Researcher: The target is a bacterial DNA-binding transcriptional regulator of the FrmR family.

Target sequence: MTTRGYTATKAQLTTRLRRIEGQVRGIEKMVEEDRYCIDILTQIGAIQAALDKVGLGLLDGHARHCMREGAADGRSDEMTEEMMGAVGRLLRRG

Starting binder: GLPPPNPEGLAESISEFTRFIDRIPDDQAKNPTPAQMAEVDRHLGRLVEYRDFFEANADDPRNREAKADAEAYVAIALRHFGISPDRLR

Predicted complex (target, then binder):
Amino acid sequence: MTTRGYTATKAQLTTRLRRIEGQVRGIEKMVEEDRYCIDILTQIGAIQAALDKVGLGLLDGHARHCMREGAADGRSDEMTEEMMGAVGRLLRRG
Amino acid sequence: GLPPPNPEGLAESISEFTRFIDRIPDDQAKNPTPAQMAEVDRHLGRLVEYRDFFEANADDPRNREAKADAEAYVAIALRHFGISPDRLR
């Protein structure tokens, strides 16, 4: 069975994602109601902030998991490069 | 001051910053109060201190991993608050 760094916070992450799902539906309703575009953009910003918190929570759990395992094992550099690549793709704005 | 940087201290600092960020409403992240911004700067500065220490001691694989954890967290936190990376140099 594979243990991930975020396993201990999985319920918290799931709760945040369910909240984000509701926020997206709220934006759909605002569009249907012809709400002012700046109000909709503000809500999009809130959703982006909520997604950032999911990412920060994943990294927080990862950092705590690594400390509990005492782990700099033989795949550490390769996994580190992979993580940094994923974060870079997440943040890329061209 | 602070105790010498180490991976356990980094993990604790990350958790403290996460708890602080969790208290800021999502729709306020890009417009924090001056007091909130001072706290953001304090947390970011601490993580940058860890990053620099681990980089200077990178012959230990655990320090290379910890440096990456600090960098990854800081990068997302900067985006969250709309802060330019240049602010940290």
């Amino acid at each position: 069975m594979t243990t991930r760094g975020y396993t201990a916070t999985k319920a918290q992450l799931t709760t945040r994602l369910r909240r984000i799902e509701g926020q997206v539906r709220g934006i759909e309703k605002m569009v249907e109601e012809d709400r002012y575009c700046i109000d909709i953009l503000t809500q999009i910003g809130a959703i982006q902030a909520a997604l950032d918190k999911v990412g920060l929570g994943l990294l927080d759990g990862h950092a705590r998991h690594c400390m509990r395992e005492g782990a700099a094992d033989g795949r550490s550099d390769e996994m580190t490069e992979e993580m940094m690549g994923a974060v870079g793709r997440l943040l890329r704005r061209g | 001051g602070l105790p010498p940087p180490n991976p356990e201290g980094l993990a604790e600092s990350i958790s403290e910053f996460t708890r602080f960020i969790d208290r800021i409403p999502d729709d306020q992240a890009k417009n924090p109060t001056p007091a909130q911004m001072a706290e953001v700067d304090r947390h970011l500065g601490r993580l940058v201190e860890y990053r620099d220490f681990f980089e200077a001691n990178a012959d230990d694989p655990r320090n290379r991993e910890a440096k990456a954890d600090a960098e990854a967290y800081v990068a997302i936190a900067l985006r969250h608050f709309g802060i330019s990376p240049d602010r940290l140099r």

Modeller: All structures and outcomes here are computed predictions, not assay measurements.

Researcher: The first trial is E65L's kind of change at neighbouring sites on the binder's third helix: E65->L + D69->L + A72->S. E65 and D69 hydrogen-bond to target S76 and H62 respectively, and A72 touches target L59, M84 and V87.

Modeller: The modelled interface improves, making this the best design so far. L65 settles against target C66, S76, M79 and T80, L69 meets A63 and M83, and S72 keeps only V87. Leucines probably suit this methionine-rich surface better than acids, which are costly to bury.

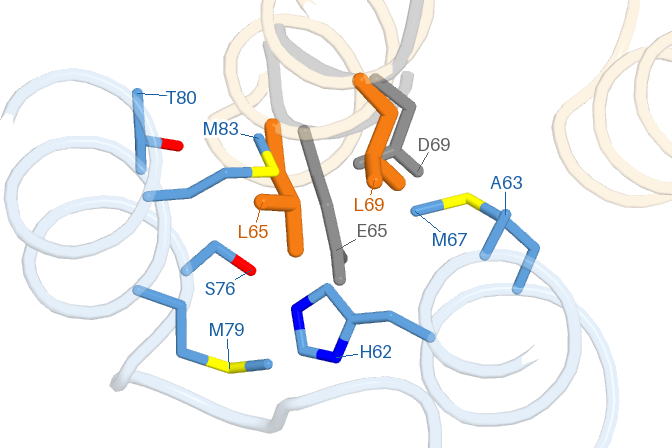
E65->L and D69->L near target H62, S76, M79 and M83, with old side chains gray, new ones orange and target residues blue. Dashes in these pictures mark polar contacts in a single prediction; only those that persist from model to model count as bonds in the text.

Researcher: Next is P7->A + S15->T + R64->W + I76->Q. P7 touches target M67, S15 hydrogen-bonds to target D60 and R64, binder R64 pairs with target D77, and I76 lies against target L56, V87 and L90.

Modeller: A large predicted loss, with no reliable placement of the binder. Putting a polar glutamine among hydrophobic residues is one plausible cause.

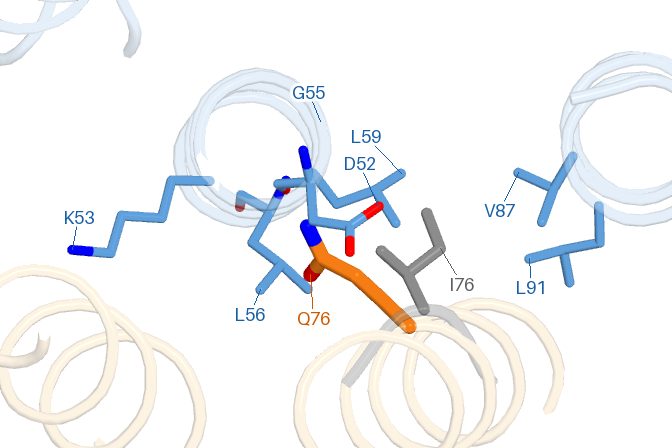
I76->Q laid onto the earlier design's pose, near target L56, L59 and V87.

Researcher: What about E12->S + R62->G + R64->K + L65->F? E12 has no lasting contact, R62 grazes target A71 and S76, R64 pairs with target D77, and L65 occupies the patch around target M79.

Modeller: It comes out behind in the prediction. F65 reaches target H62 and M83, but K64 loses the salt bridge. That loss, or glycine loosening the helix, may outweigh the ring's new contacts.

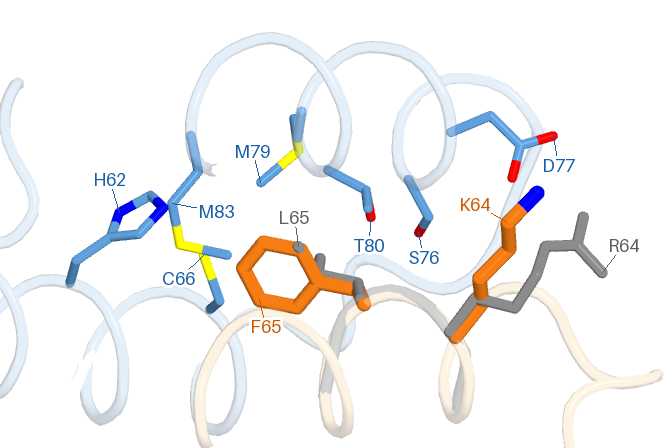
L65->F and R64->K near target H62, D77, M79 and M83.

Researcher: And E8->W + I76->E + R79->Y? E8 brushes target M67, and I76 covers target L56, V87 and L90. R79 forms a salt bridge with target D52, hydrogen-bonds to the L90 backbone and rests against L91.

Modeller: The predicted effect is strongly negative, and no dependable complex emerges. Adding an acid near target D52 while removing its positive partner probably creates repulsion.

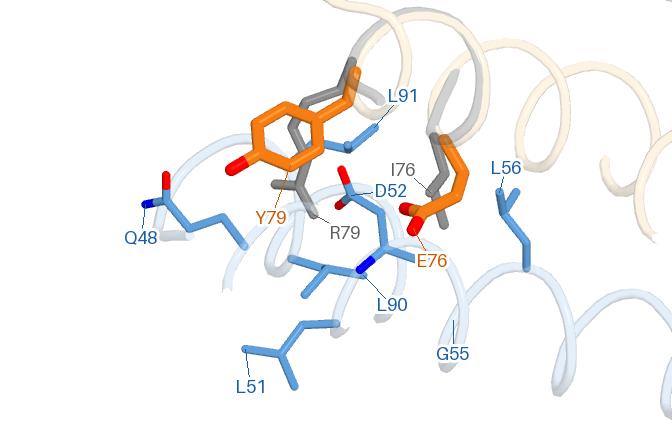
I76->E and R79->Y laid onto the earlier design's pose, near target D52, L56 and L90.

Researcher: Consider T18->S + R64->M + L65->I + R79->K. T18 touches target D60, R64 and R79 pair with target D77 and D52, and L65 sits by target C66, S76, M79 and T80.

Modeller: This is expected to hurt. S18 hydrogen-bonds to target D60, but M64 finds no partner and I65 reaches only A71 and S76. K79 keeps the salt bridge without the backbone hydrogen bond. Thinner contact along the third helix may explain the loss.

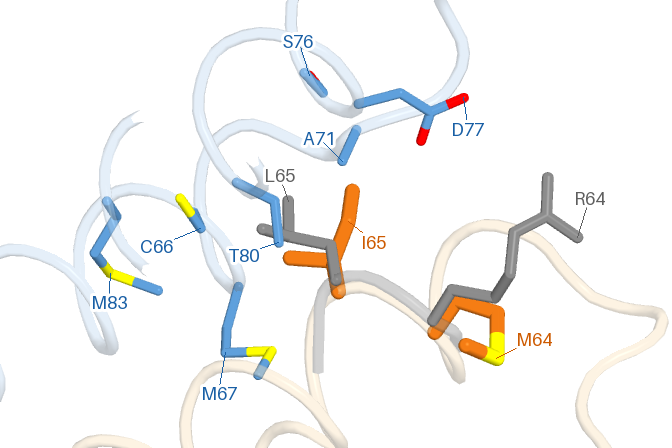
L65->I and R64->M near target C66, A71, S76 and D77.

Researcher: What happens with R62->K + A68->F + Y73->N + R79->H? R62 skims target A71 and S76, A68 faces T80 and M84, Y73 covers L56 and L59, and R79 engages D52, L90 and L91.

Modeller: A large predicted loss, leaving the binding arrangement uncertain. Phenylalanine may crowd alanine's space, while asparagine would give the target's leucines little hydrophobic cover.

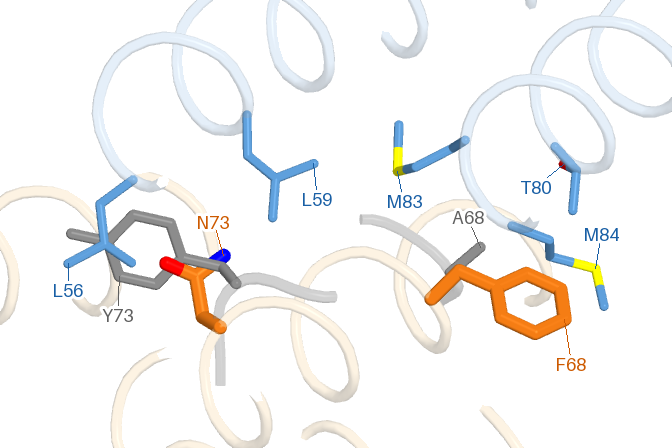
A68->F and Y73->N near target L56, L59, T80 and M84.

Researcher: Now P7->H + T18->Y + E39->R + R62->D. P7 touches target M67, T18 touches target D60, E39 has no regular partner, and R62 only skims target A71 and S76.

Modeller: It comes out ahead in the prediction and becomes the best design so far. Y18 spreads over target L56, G57 and D60 and hydrogen-bonds to Q12 and R16. D62 hydrogen-bonds to target S76, H7 keeps M67, and R39 makes no steady contact. Tyrosine's broad ring plausibly helps, since glycine leaves room on the target's surface, but its share is not isolated.

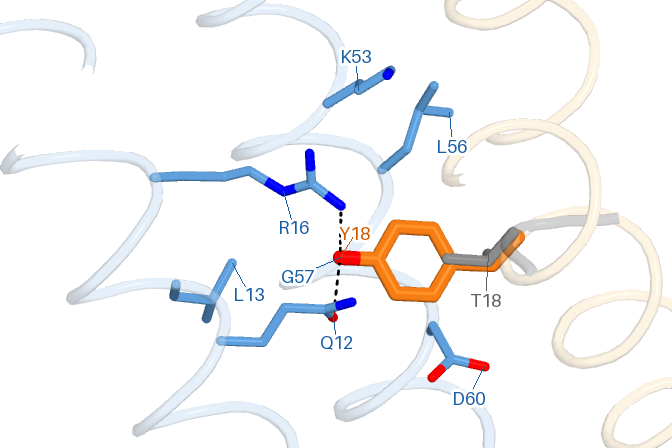
T18->Y near target Q12, R16, L56, G57 and D60.

Researcher: From there, S15->N + D26->K + Y73->R + R79->I? S15 hydrogen-bonds to target D60 and R64. D26, in a binder loop, pairs with target K53 beside A49 and A50. Y73 covers target L56 and L59 and hydrogen-bonds to the L56 backbone, while R79 pairs with target D52.

Modeller: This is expected to hurt badly, and the binder has no trustworthy position. Both salt bridges lose their binder partners, and K26 would probably repel target K53.

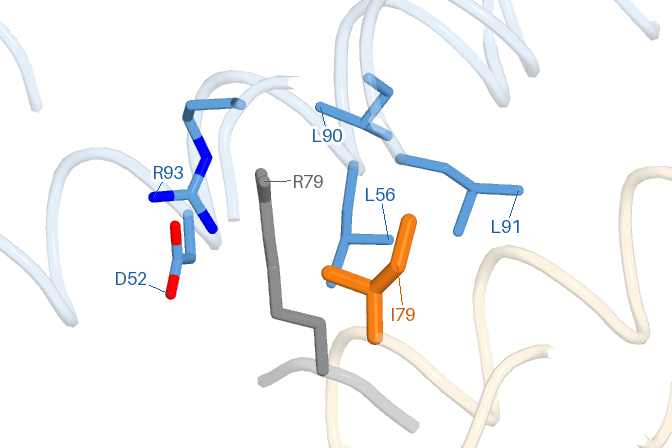
R79->I near target D52, L90 and L91.

Researcher: How about I14->L + Y18->W + P61->E? I14 touches target D60, Y18 spans the surface from target R16 to D60, and P61 grazes target S76 and D77.

Modeller: The modelled interface deteriorates sharply. W18 keeps the broad contact but trades the hydrogen bonds to target Q12 and R16 for one to the K53 backbone. L14 hardly reaches the target. E61 hydrogen-bonds to the backbone of target D77 but also approaches its negative charge, a likely penalty.

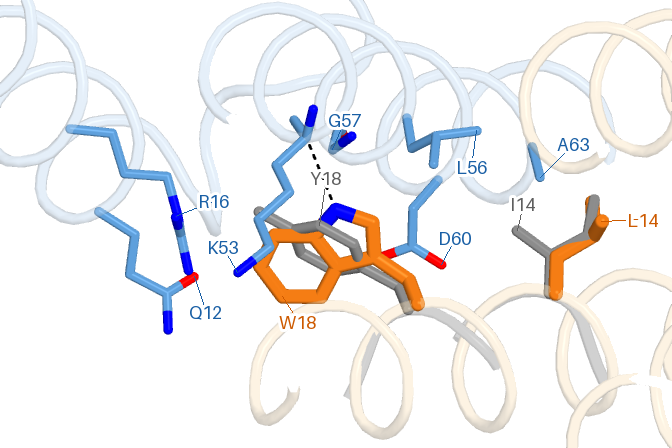
Y18->W and I14->L near target Q12, R16, K53 and D60.

Researcher: Then D26->M + E71->A + I76->W. D26 pairs with target K53, E71 brushes target M84, and I76 rests on target L56, V87 and L90.

Modeller: A large predicted loss. M26 touches target A50 and K53 without a salt bridge, and A71 contributes little contact. W76 meets target D52, L56 and L90, but binder H7, I14 and S15 lose contacts. The bulky ring may shift the first helix away.

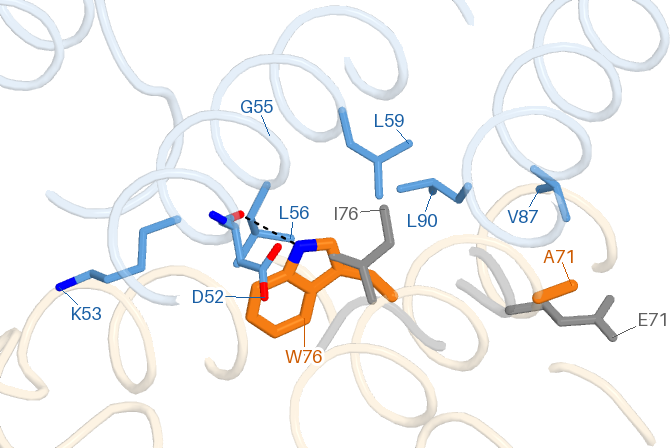
I76->W and E71->A near target D52, L56, V87 and L90.

Researcher: What of D26->A + R64->L + S72->L? D26 and R64 pair with target K53 and D77, and S72 touches target V87.

Modeller: The predicted effect is heavily negative, with no credible docking. Neither salt bridge can form, and leucine may be too big for position 72.

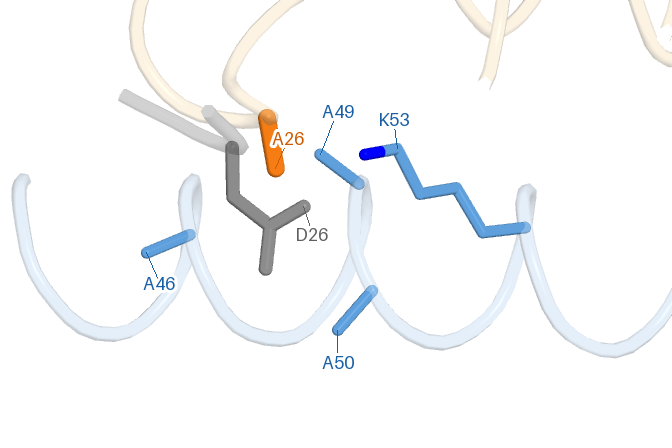
D26->A near target A49, A50 and K53.

Researcher: Take E12->D + A68->R + L69->F + S72->A. E12 has no stable contact, A68 touches target M84, L69 meets target A63, M67 and M83, and S72 touches target V87.

Modeller: It comes out far behind in the prediction. F69 reaches more widely, including target L59, H62 and C66, while binder L65 loses C66. R68 and A72 touch target M84, and D12 grazes target R64. The larger side chains may crowd this patch, and arginine's charge is a poor match for methionine.

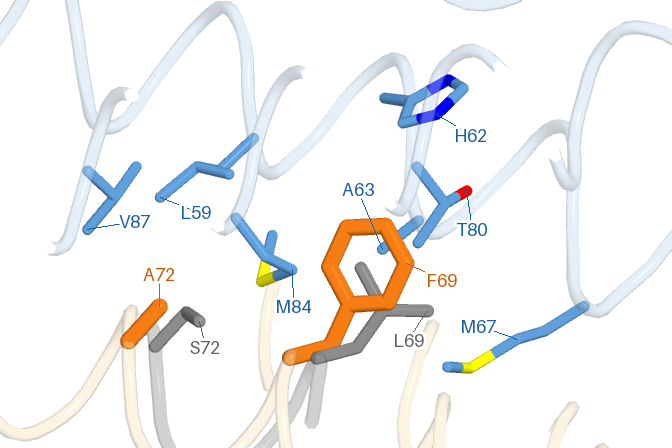
L69->F and S72->A near target L59, H62, M67 and M84.

Researcher: And E8->Q + D22->T + I24->F + L65->M? E8 has no steady partner, and D22 pairs with target R16 and hydrogen-bonds to Q12. D22 and I24 make backbone hydrogen bonds with target K53, and L65 lies among target C66, M67, S76, M79 and T80.

Modeller: The modelled interface deteriorates greatly. The bonds to target K53 survive, but T22 loses Q12 and R16, M65 loses M79 and T80, and Q8 remains unengaged. Binder H7, I14 and S15 also lose contacts, suggesting a weaker hold by both helices.

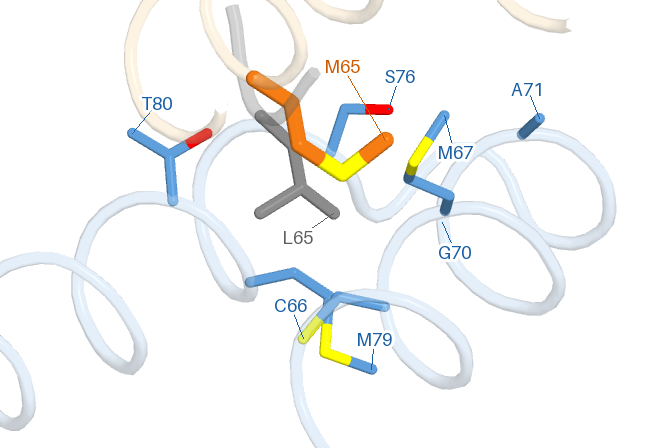
L65->M near target C66, M67, M79 and T80.

Researcher: Next, I21->E + L65->S + A68->E. I21 lies against target K53 and L56, L65 occupies the patch around target M79, and A68 touches target M84.

Modeller: This is expected to hurt severely, and the prediction cannot settle on a complex. Each substitution puts a polar or charged group in place of a nonpolar contact, probably making burial costly.

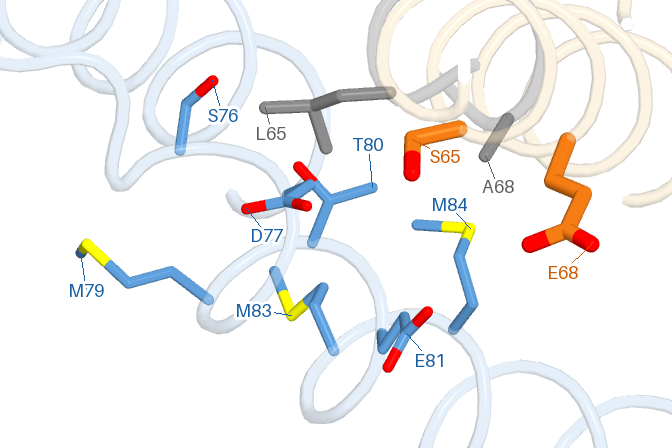
L65->S and A68->E near target M79, T80 and M84.

Researcher: What about E12->D + L69->I + Y73->F? E12 has no lasting contact, L69 meets target A63, M67 and M83, and Y73 covers target L56 and L59, hydrogen-bonding to the L56 backbone.

Modeller: A predicted gain, so this is now the best design so far. D12 forms a salt bridge with target R64, I69 adds target C66, and F73 keeps both leucines without the hydrogen bond. Binder E8 also pairs with target R68, though binder S15 loses target R64. Better charge pairing and a closer hydrophobic fit may both contribute.

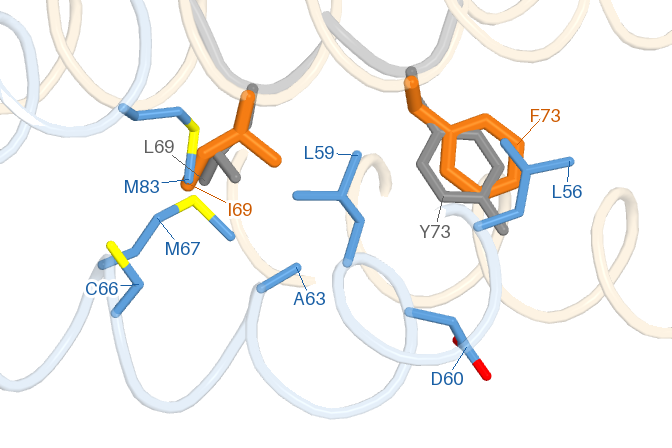
L69->I and Y73->F near target L56, L59, C66 and M83.

Researcher: On that design, Y18->K + A68->L + A75->I + H80->R? Y18 now covers target L56, G57 and D60, A68 faces T80 and M84, and A75 grazes L91. H80 touches target A49 and K53 and hydrogen-bonds to D52.

Modeller: The predicted effect is strongly negative. K18 keeps the same neighbours, L68 adds target M83, and I75 still only grazes L91. R80 pairs with target D52 but loses A49 and K53. Extra bulk may disturb the fit, as binder H7, E8 and I21 also lose contacts.

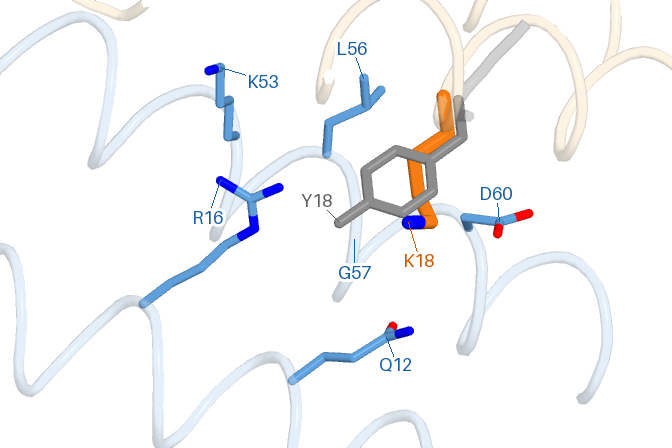
Y18->K near target L56, G57 and D60.

Researcher: Suppose we restore earlier residues with D12->E + Y18->T + F73->Y. D12 pairs with target R64, Y18 covers target L56, G57 and D60, and F73 lies against target L56 and L59.

Modeller: It comes out behind in the prediction. E12 loses the salt bridge, T18 reaches only target D60, and Y73 keeps both leucines. The reduced contact points to positions 12 and 18, without separating their effects.

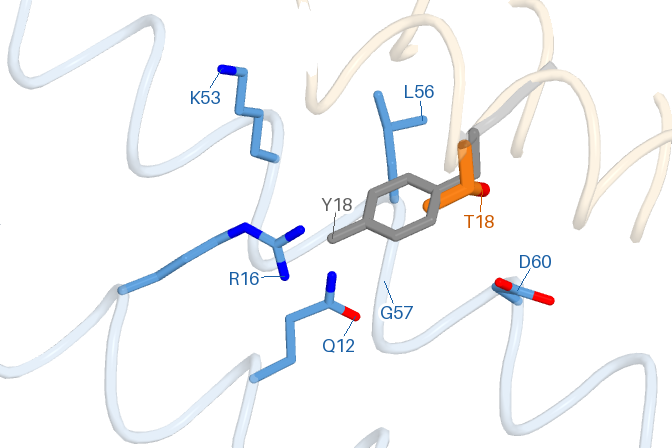
Y18->T near target L56, G57 and D60.

Researcher: How does H7->I + S72->W + R79->N fare? H7 touches target M67, S72 meets target M83 and V87, and R79 engages target D52, L90 and L91.

Modeller: A large predicted loss. I7 keeps target M67, and W72 extends to M84, G88 and L91, but N79 scarcely reaches D52. Binder A68 loses target M84, so tryptophan may wedge the helices apart just as the salt bridge disappears.

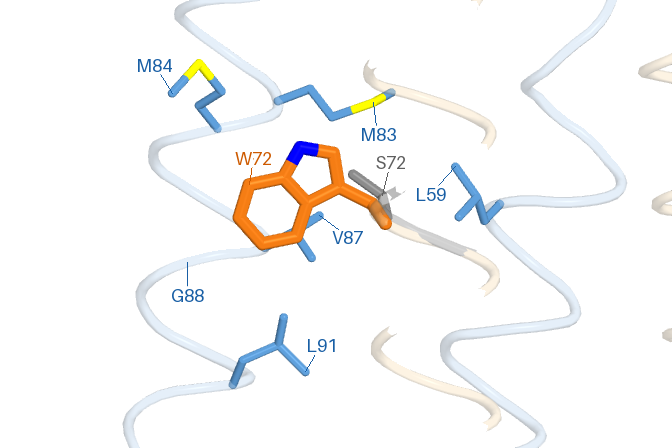
S72->W near target M83, M84, V87 and L91.

Researcher: And D26->F + R64->N + A77->W + R79->H? D26, R64 and R79 pair with target K53, D77 and D52 respectively, and A77 brushes target L56.

Modeller: The modelled interface deteriorates markedly. F26 touches target Q23 and A50, N64 grazes T80, W77 meets L56, and H79 keeps only L91. These contacts probably cannot make up for the lost salt bridges.

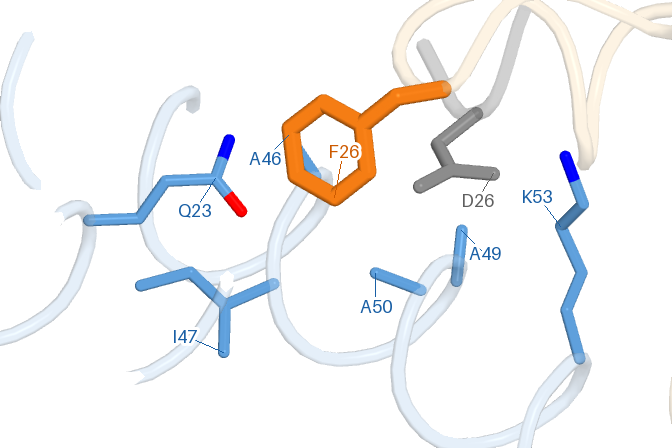
D26->F near target Q23, A50 and K53.

Researcher: Which design is best overall, and what does this target want?

Modeller: The best is the one produced by E12->D + L69->I + Y73->F, which keeps the substitutions of the first and seventh trials. It comes out far ahead of the start in the prediction, with a confidently modelled interface.

Final sequence: GLPPPNHEGLADSISEFYRFIDRIPDDQAKNPTPAQMARVDRHLGRLVEYRDFFEANADDPDNRLAKAIAESFVAIALRHFGISPDRLR

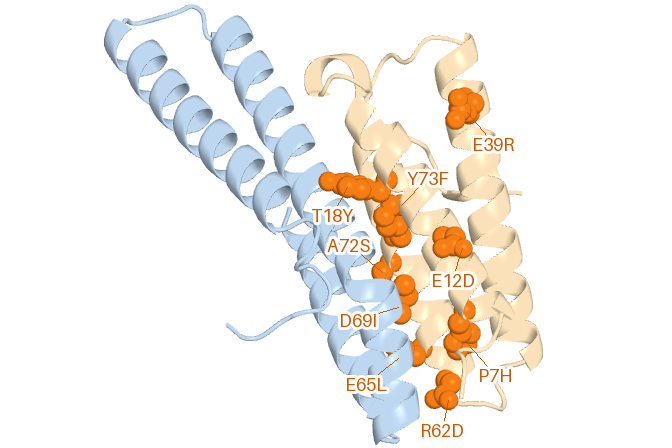
The final complex, target pale blue and binder pale orange, with side chains that differ from the start as orange spheres.

Substitutions always come in groups, so single-position preferences are inferences. The predictions favor a hydrophobic face on the binder's third helix: leucine at 65, isoleucine or leucine at 69, phenylalanine or tyrosine at 73 and isoleucine at 76. These cover the target's leucines and methionines, with small residues at 68 and 72 between them. On the first helix, they favor tyrosine at 18 over target G57 and a nonpolar I21 against target L56.

Around that face, the predictions favor complementary charges. Binder E8 and D12 meet target R68 and R64, binder D22 and D26 meet target R16 and K53, and binder R64 and R79 meet target D77 and D52, with binder H80 also bonding to D52. They disfavor removing these pairs, placing acids near target D52 or D77, making the main hydrophobic positions polar, and adding bulk at 68, 72 or 76, even when a larger side chain touches more of the target.